Scientist: How does a small helical binder grip a surface that mixes greasy side chains with positive charges and exposed backbone? That is the problem posed by this site on ribosomal protein eL19 from a Candidatus Bathyarchaeota archaeon.

The target is MLKLTNQKRLAADIMKIGKSRVWINPERVEDVEEVITRAEIRGLINDGVIQALPQKGISRGRARIRHLQKKKGRRRGHGSRSGGKTSLLSKKKRWAIKIRAIRKRLKVLVDSRVIQRSTYRRLYLLSKGGVFDNVRQVEQYIEANQLARRRSIG

The starting binder, 80 residues long, is MSPEERRKLALLEEARRLALELMAKVHRAERDPRLERRYMRIARKGVREYMRIRWLVRSGEASEEEVRRALRRLERVLRE

Predicted structure:
């Protein structure tokens, strides 16, 4: 139910702290569960939804030295990179390309007054949630629901 | 892919359809600001449920029954 393992791991990696020091706002757990990408996790960190707890009175000197050695690739890479780095990067990059394309199209439509601002915000929400796989699905949705206000043109 | 994984993917696709239906109610209520605001609140809840279902399916850790339970929550949101 409260399975935030992946989100905690990503946050710990981004903040460069142990997973035990990752704090997640219990009131916003639902929002944290919904995010998967590092960019979204970083946004939550910036918002204060995910924070780094202070150390519990144990020196991290040795742990930091080991962590730095692993990051430099001397003994081994970070576990999150061992076999799936290229696959992970491709998935993250494909998501960014997809979401940017959708957002760009939505921006054009709202700026040219083809859709209302309220419709733009609704479609932005859907796209951020991953409901649309590409721009074509967004356009099909717009046609299906008659969201374009240019009926006289059409 | 296993039969269970295929069934979970089908449940995720159904969740996608339901989330789009919720937003369609918001579009149809656009001319009544109070109703639109209420439906938008409901639609946000529905999109959040969809994202949870997507996470459950993509993580591979959830059982098919857990995914079905989440889908039933989304179905209840649609009926509000």
């Amino acid at each position: 139910m409260l399975k935030l393992t992946n989100q905690k791991r990503l946050a710990a990696d981004i903040m460069k702290i142990g997973k035990s020091r990752v704090w997640i706002n219990p009131e916003r757990v639902e929002d944290v569960e919904e995010v998967i990408t590092r960019a979204e996790i970083r946004g939550l960190i910036n918002d204060g939804v995910i924070q780094a707890l202070p150390q519990k009175g144990i020196s991290r000197g040795r742990a930091r030295i080991r962590h730095l050695q692993k990051k430099k690739g001397r003994r081994r890479g970070h576990g999150s990179r061992s076999g799936g780095k290229t696959s992970l990067l491709s998935k993250k990059k494909r998501w960014a390309i997809k979401i940017r394309a959708i957002r760009k199209r939505l921006k054009v439509l709202v700026d040219s007054r083809v859709i209302q601002r309220s419709t733009y915000r609704r479609l932005y929400l859907l796209s951020k949630g991953g409901v649309f796989d590409n721009v074509r699905q967004v356009e099909q949705y717009i046609e299906a629901n008659q969201l374009a206000r240019r009926r006289s043109i059409g | 892919m296993s039969p269970e994984e295929r069934r979970k993917l089908a449940l995720l696709e159904e969740a996608r359809r339901l989330a789009l239906e919720l937003m369609a109610k918001v579009h149809r209520a656009e001319r009544d600001p109070r109703l639109e605001r209420r439906y938008m609140r409901i639609a946000r809840k529905g999109v959040r449920e969809y994202m949870r279902i997507r996470w459950l399916v993509r993580s591979g850790e959830a059982s098919e029954e857990e995914v079905r339970r989440a889908l039933r929550r989304l179905e209840r949101v649609l009926r509000e």

Colleague: Every structure and binding outcome here is computed, not measured. Each round is compared with the template, the best design so far. Mutations are in the binder, and the residues they touch are the target's.

Scientist: The first round is Met23Ile, in helix 1, where methionine rests against Arg122 and Leu126. Is it correct to say the variant outperforms the template?

Colleague: No, it is predicted to underperform, with no reliable docking. A shorter, branched side chain may lack methionine's flexible reach.

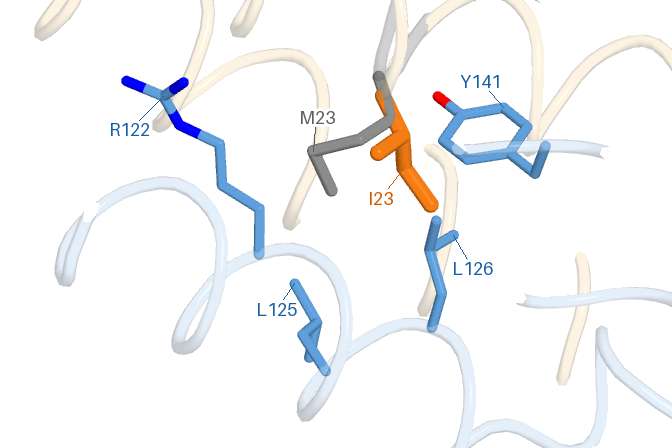
Met23Ile overlaid on the earlier pose near Arg122 and Leu126, with the old side chain gray, the new orange and target residues blue. In every panel, a dashed line is a polar contact in that particular model; the discussion ignores those that don't recur across predictions.

Scientist: In helix 2, Glu36 forms a salt bridge with Arg122. How does Glu36Trp change binding?

Colleague: It erodes predicted binding, and the placement becomes uncertain. Losing the charge while adding a bulky ring may be responsible.

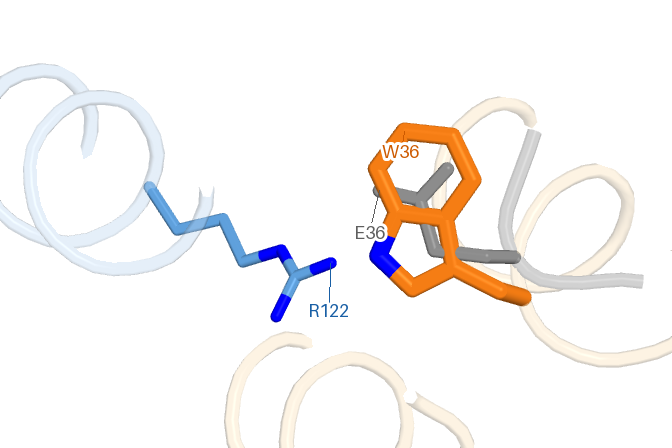
Glu36Trp overlaid on the earlier pose beside Arg122.

Scientist: Next are Arg16Tyr and Arg48Asp. Arg16 hydrogen-bonds to Gln137 and the Val131 backbone, while Arg48 has no lasting partner. Where does this land?

Colleague: Below the template, with no dependable model of the complex. Tyrosine probably cannot reproduce arginine's spread of hydrogen bonds, though Asp48 may contribute.

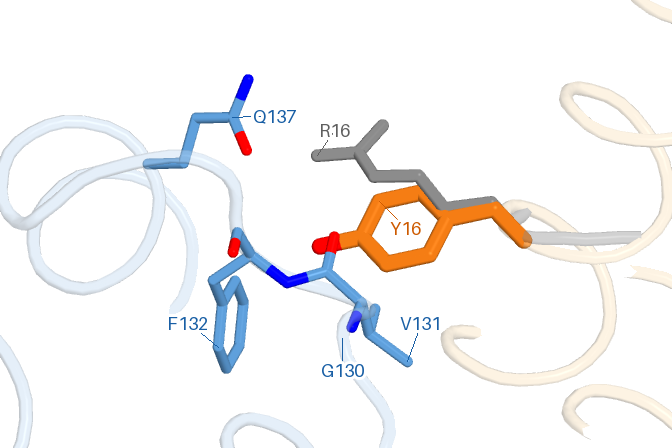
Arg16Tyr overlaid on the earlier pose near Val131 and Gln137.

Scientist: Glu30, in a loop, pairs with Arg122, and Arg52 grazes the target's Met1. Is Glu30Arg with Arg52Phe favourable?

Colleague: Unfavourable, by prediction, and no clear pose emerges. Turning attraction to Arg122 into repulsion is a plausible cause, but the mutations are not separated.

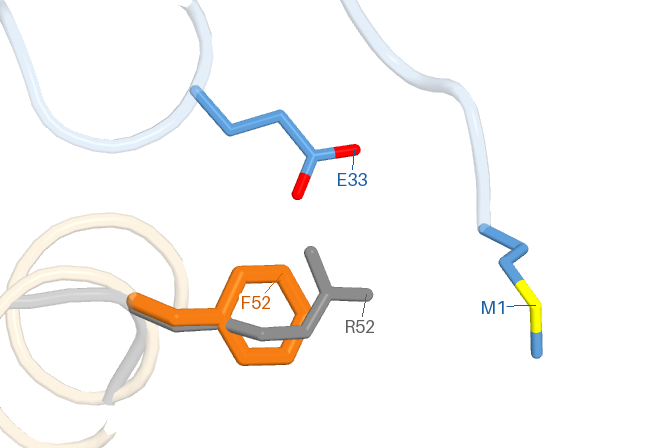
Arg52Phe overlaid on the earlier pose near the target's Met1 and Glu33.

Scientist: Leu20 nestles among Leu126, Val131, Phe132 and Tyr141, and Val26 leans on Arg122. Tighter or looser after Leu20Tyr and Val26Glu?

Colleague: Looser, the prediction says, without a settled arrangement. Tyrosine may crowd that greasy patch, outweighing any attraction between the glutamate and Arg122.

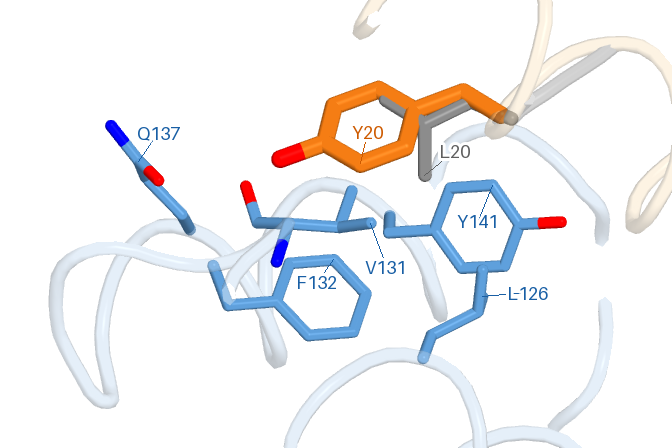
Leu20Tyr overlaid on the earlier pose among Leu126, Val131, Phe132 and Tyr141.

Scientist: Ala24, in helix 1, hydrogen-bonds to Tyr141 through its backbone. Would Ala24Leu hurt the grip?

Colleague: No, it is predicted to improve it greatly, and this becomes the template. Leucine lies against Tyr141 and Asn145, probably covering surface that alanine leaves open. The binder shifts, and its His27 gives up a hydrogen bond to Tyr141.

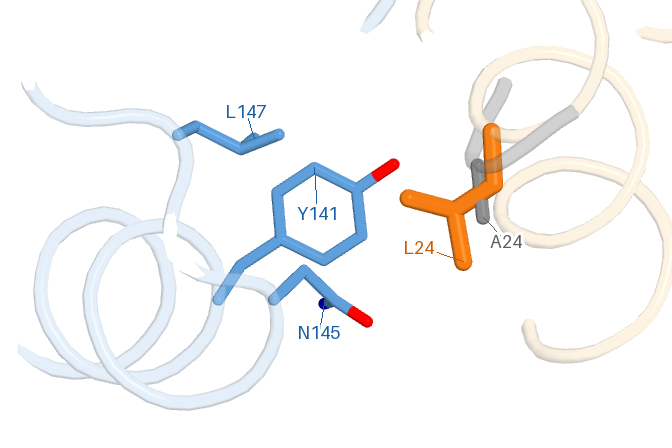
Ala24Leu beside Tyr141, Asn145 and Leu147.

Scientist: Arg16 holds Val131 and Gln137, while His27 bonds to Arg122 and touches Leu147. Does Arg16Trp with His27Asp outperform the template?

Colleague: No, it is predicted to underperform badly. In a different pose, Trp16 meets Phe132, Gln137 and Gln140, while Asp27 pairs with Arg122 and bonds to Tyr141 and Asn145. These attractive contacts apparently fail to replace the old ones, including the bond to the Val131 backbone.

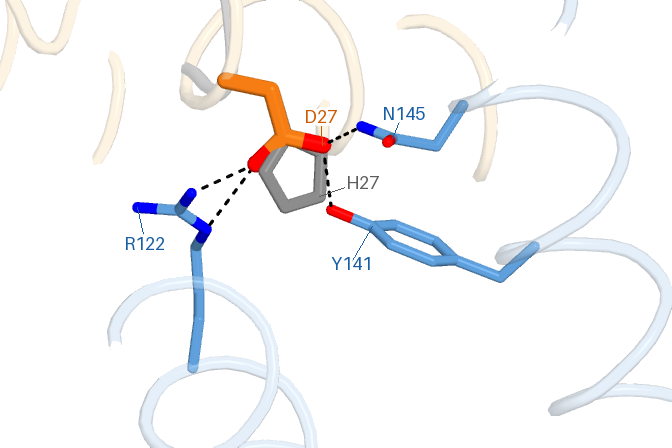
His27Asp near Arg122, Tyr141 and Asn145, with the old binder overlaid on the new pose.

Scientist: In helix 2, Met51 touches Gly129 and Arg54 lies against Trp95. What do Met51Ile and Arg54Glu do to binding?

Colleague: They sharply erode it in the prediction, leaving no trustworthy pose. Both shorten the side chain, so either may cost a contact.

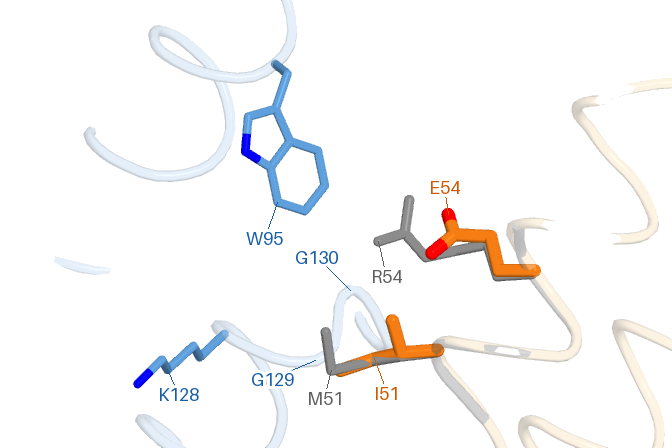
Arg54Glu and Met51Ile overlaid on the earlier pose near Trp95 and Gly129.

Scientist: Now take Leu24Ala, Arg31Gly and Leu71Phe. Leu24 covers Tyr141 and Asn145, while the binder's Arg31, in a loop, and Leu71, in helix 3, have no regular partners. Where does this land?

Colleague: About on par in predicted binding, so the template stays. Ala24 regains its backbone bond to Tyr141, and His27 switches from Arg122 to Tyr141. Given leucine's earlier gain, that is surprising. The other mutations may compensate, though neither makes a steady contact.

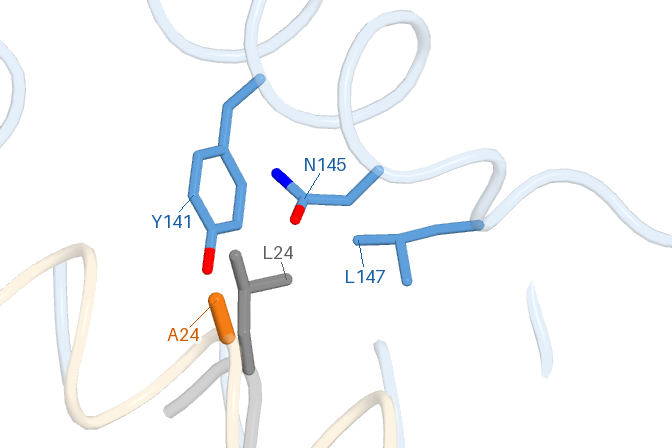
Leu24Ala beside Tyr141, Asn145 and Leu147.

Scientist: Is Arg31Gly alone, removing that unpartnered side chain, favourable?

Colleague: It looks neutral in the prediction and is not kept. The binder's Glu30 gains a bond to Ser118 and its Tyr50 loses a contact with Gly129, but Arg31 itself seems dispensable.

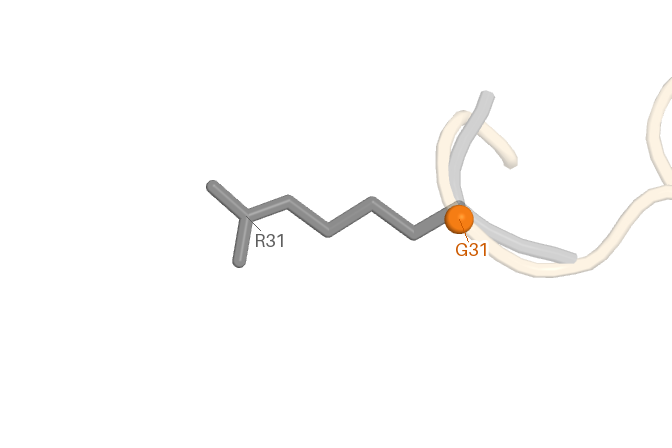
Arg31Gly, with the old binder overlaid on the new pose and no target residue close enough to draw.

Scientist: Met51 touches Gly129, while Arg17 and Leu71 make no steady contact. Tighter or looser with Arg17Lys, Met51Arg and Leu71Phe?

Colleague: Tighter, by prediction, and all three enter the template. The pose shifts and Arg51 forms a salt bridge with the target's Asp31. That may explain the gain, but Lys17 and Phe71 could act indirectly.

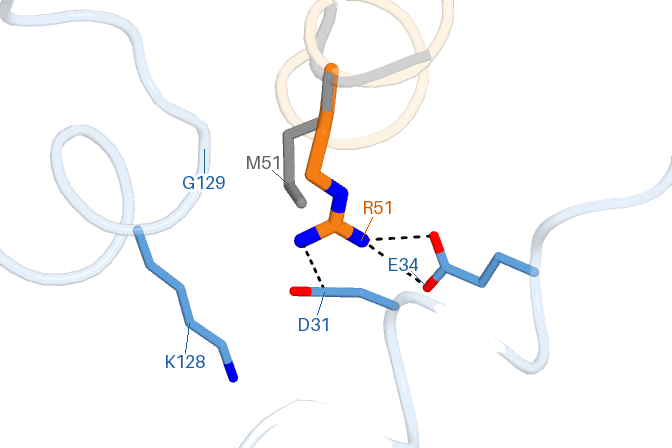
Met51Arg near the target's Asp31 and Gly129, with the old binder overlaid on the new pose.

Scientist: Glu30 pairs with Arg122, Glu36 now only brushes it, and Leu56 touches the target's Glu40. Would Glu30Arg, Glu36Lys and Leu56Met hurt the grip?

Colleague: Yes, predicted binding weakens greatly and the docking is unreliable. Two acids near Arg122 become bases, so repulsion is a likely contributor.

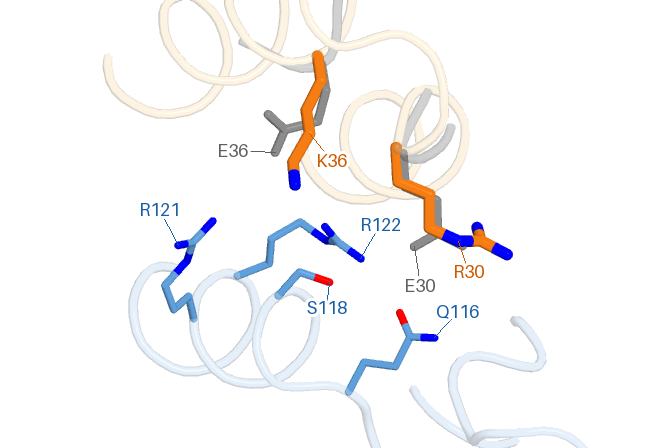
Glu30Arg and Glu36Lys overlaid on the earlier pose near Arg121 and Arg122.

Scientist: Tyr50, in helix 2, lies along Gly129, Gly130 and Val131, bonding to the Gly130 backbone. Leu56 meets the target's Glu40. Does Tyr50Trp with Leu56Asn beat the template?

Colleague: No, it is predicted to fall far short, with no convincing pose. Glycines let a ring lie close to the backbone, and tryptophan may fit that spot poorly. Asn56 could also be responsible.

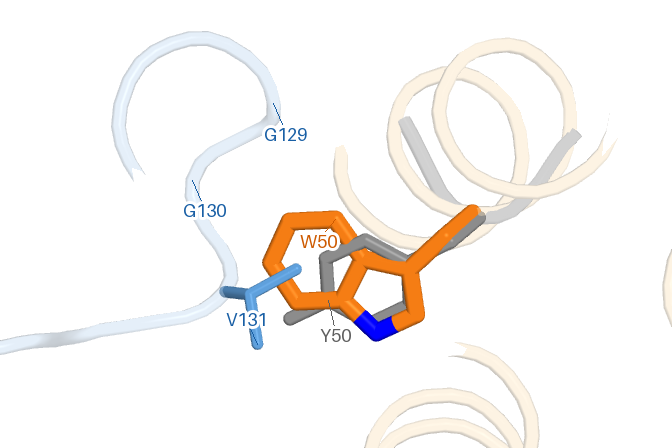
Tyr50Trp overlaid on the earlier pose beside Gly129, Gly130 and Val131.

Scientist: Leu22 has no steady partner, and Glu36 just brushes Arg122. How do Leu22Phe and Glu36Tyr change binding?

Colleague: They boost predicted binding, and both join the template. Tyr36 hydrogen-bonds to Arg122, while Phe22 finds no partner. As the pose shifts, Glu30 bonds to Ser118 and Arg54 meets Trp95, though Tyr50 loses its bond to Gly130. Tyrosine's hydroxyl may offer what tryptophan could not, but that was a different template, and Phe22 may help.

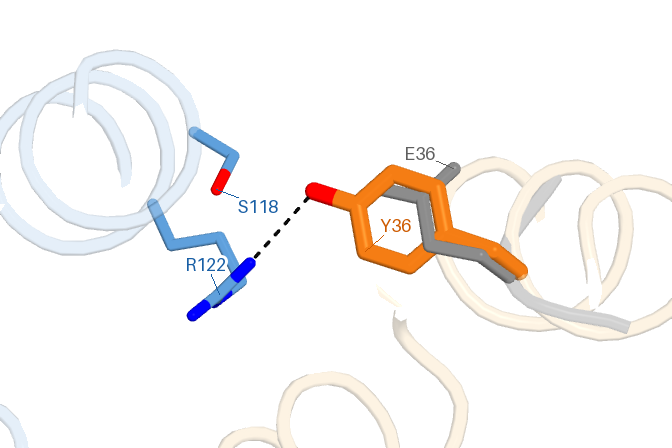
Glu36Tyr near Ser118 and Arg122, with the old binder overlaid on the new pose.

Scientist: Leu20 touches Val131, Phe132 and Tyr141, Glu30 holds Ser118 and Arg122, and Tyr50 covers the glycine loop. Where do Leu20Ile, Glu30Asp and Tyr50Pro land?

Colleague: Far below the template in the prediction, with no secure placement. Proline removes the ring and can disrupt helix 2, aspartate has less reach, and isoleucine changes the packing shape. Any of these could matter.

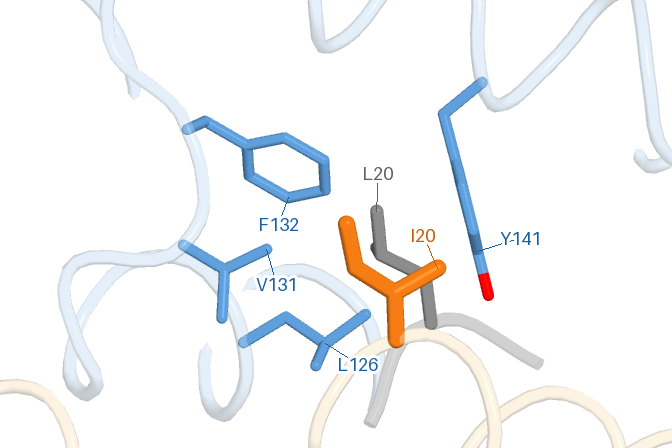
Leu20Ile among Leu126, Val131, Phe132 and Tyr141.

Scientist: Val47, in helix 2, sits against Leu125. Is Val47Arg favourable?

Colleague: Strongly unfavourable, as modelled, and the pose is unresolved. A long, charged side chain probably suits this close hydrophobic contact poorly, especially with the target's Lys128 nearby.

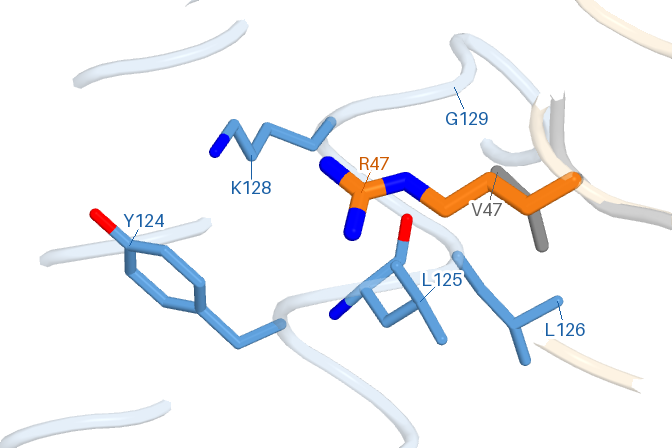
Val47Arg overlaid on the earlier pose near Leu125 and Lys128.

Scientist: Leu24 covers Tyr141 and Asn145, and Ala43 grazes Leu125. Tighter or looser after Leu24Ile and Ala43Pro?

Colleague: Much looser, by prediction, with no credible docking. Proline inside helix 2 is a likely cause, so this says little about isoleucine alone.

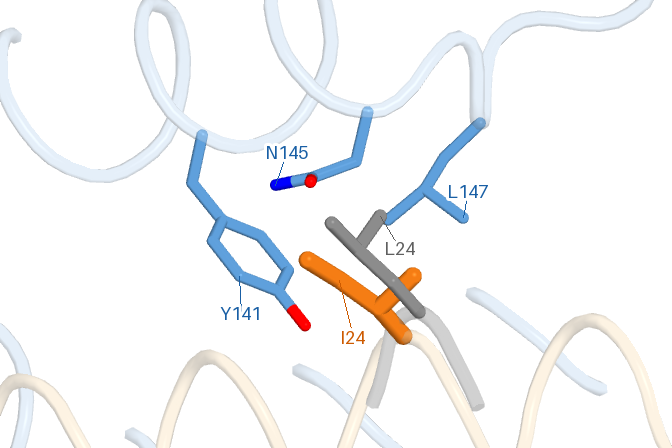
Leu24Ile beside Tyr141, Asn145 and Leu147.

Scientist: Which design comes out best overall?

Colleague: The one carrying Arg17Lys, Leu22Phe, Ala24Leu, Glu36Tyr, Met51Arg and Leu71Phe. It has a confidently modelled interface and is predicted to bind far better than the start. Its Arg51 rests on Gly129, so the salt bridge to the target's Asp31 does not persist.

Its sequence is MSPEERRKLALLEEARKLALEFMLKVHRAERDPRLYRRYMRIARKGVREYRRIRWLVRSGEASEEEVRRAFRRLERVLRE

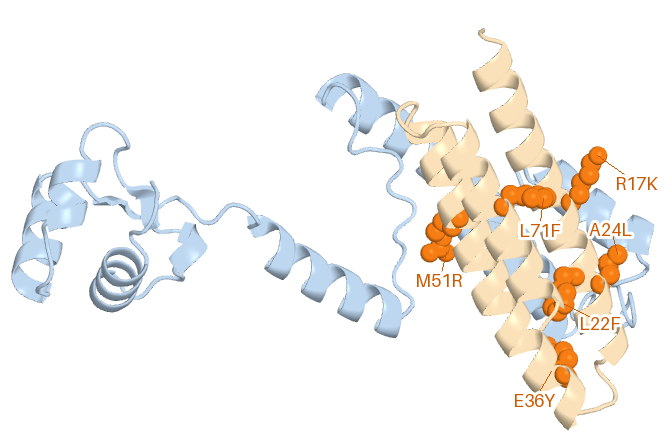
The final complex, with the target pale blue, the binder pale orange and side chains that differ from the start as orange spheres.

Scientist: So what does this target want from a binder?

Colleague: The predictions favor hydrophobic side chains on helix 1, with Leu20 against Val131, Phe132 and Tyr141, Met23 against Leu126, and Leu24 over Tyr141 and Asn145, although alanine holds up there in one combination. They favor Arg16 donating hydrogen bonds to Gln137 and the Val131 backbone, and polar partners around Arg122, namely the binder's His27, Glu30 and Tyr36. On helix 2, they favor compact Val47 against Leu125, Tyr50 along the glycine loop, and long side chains at 51 and 54.

They disfavor positive charge facing Arg122, arginine at 47, isoleucine at 23, tryptophan at 36, aromatics at 16 and prolines within helix 2. The warnings about charge near Arg122, position 16 and prolines rest on combined mutations and are less certain.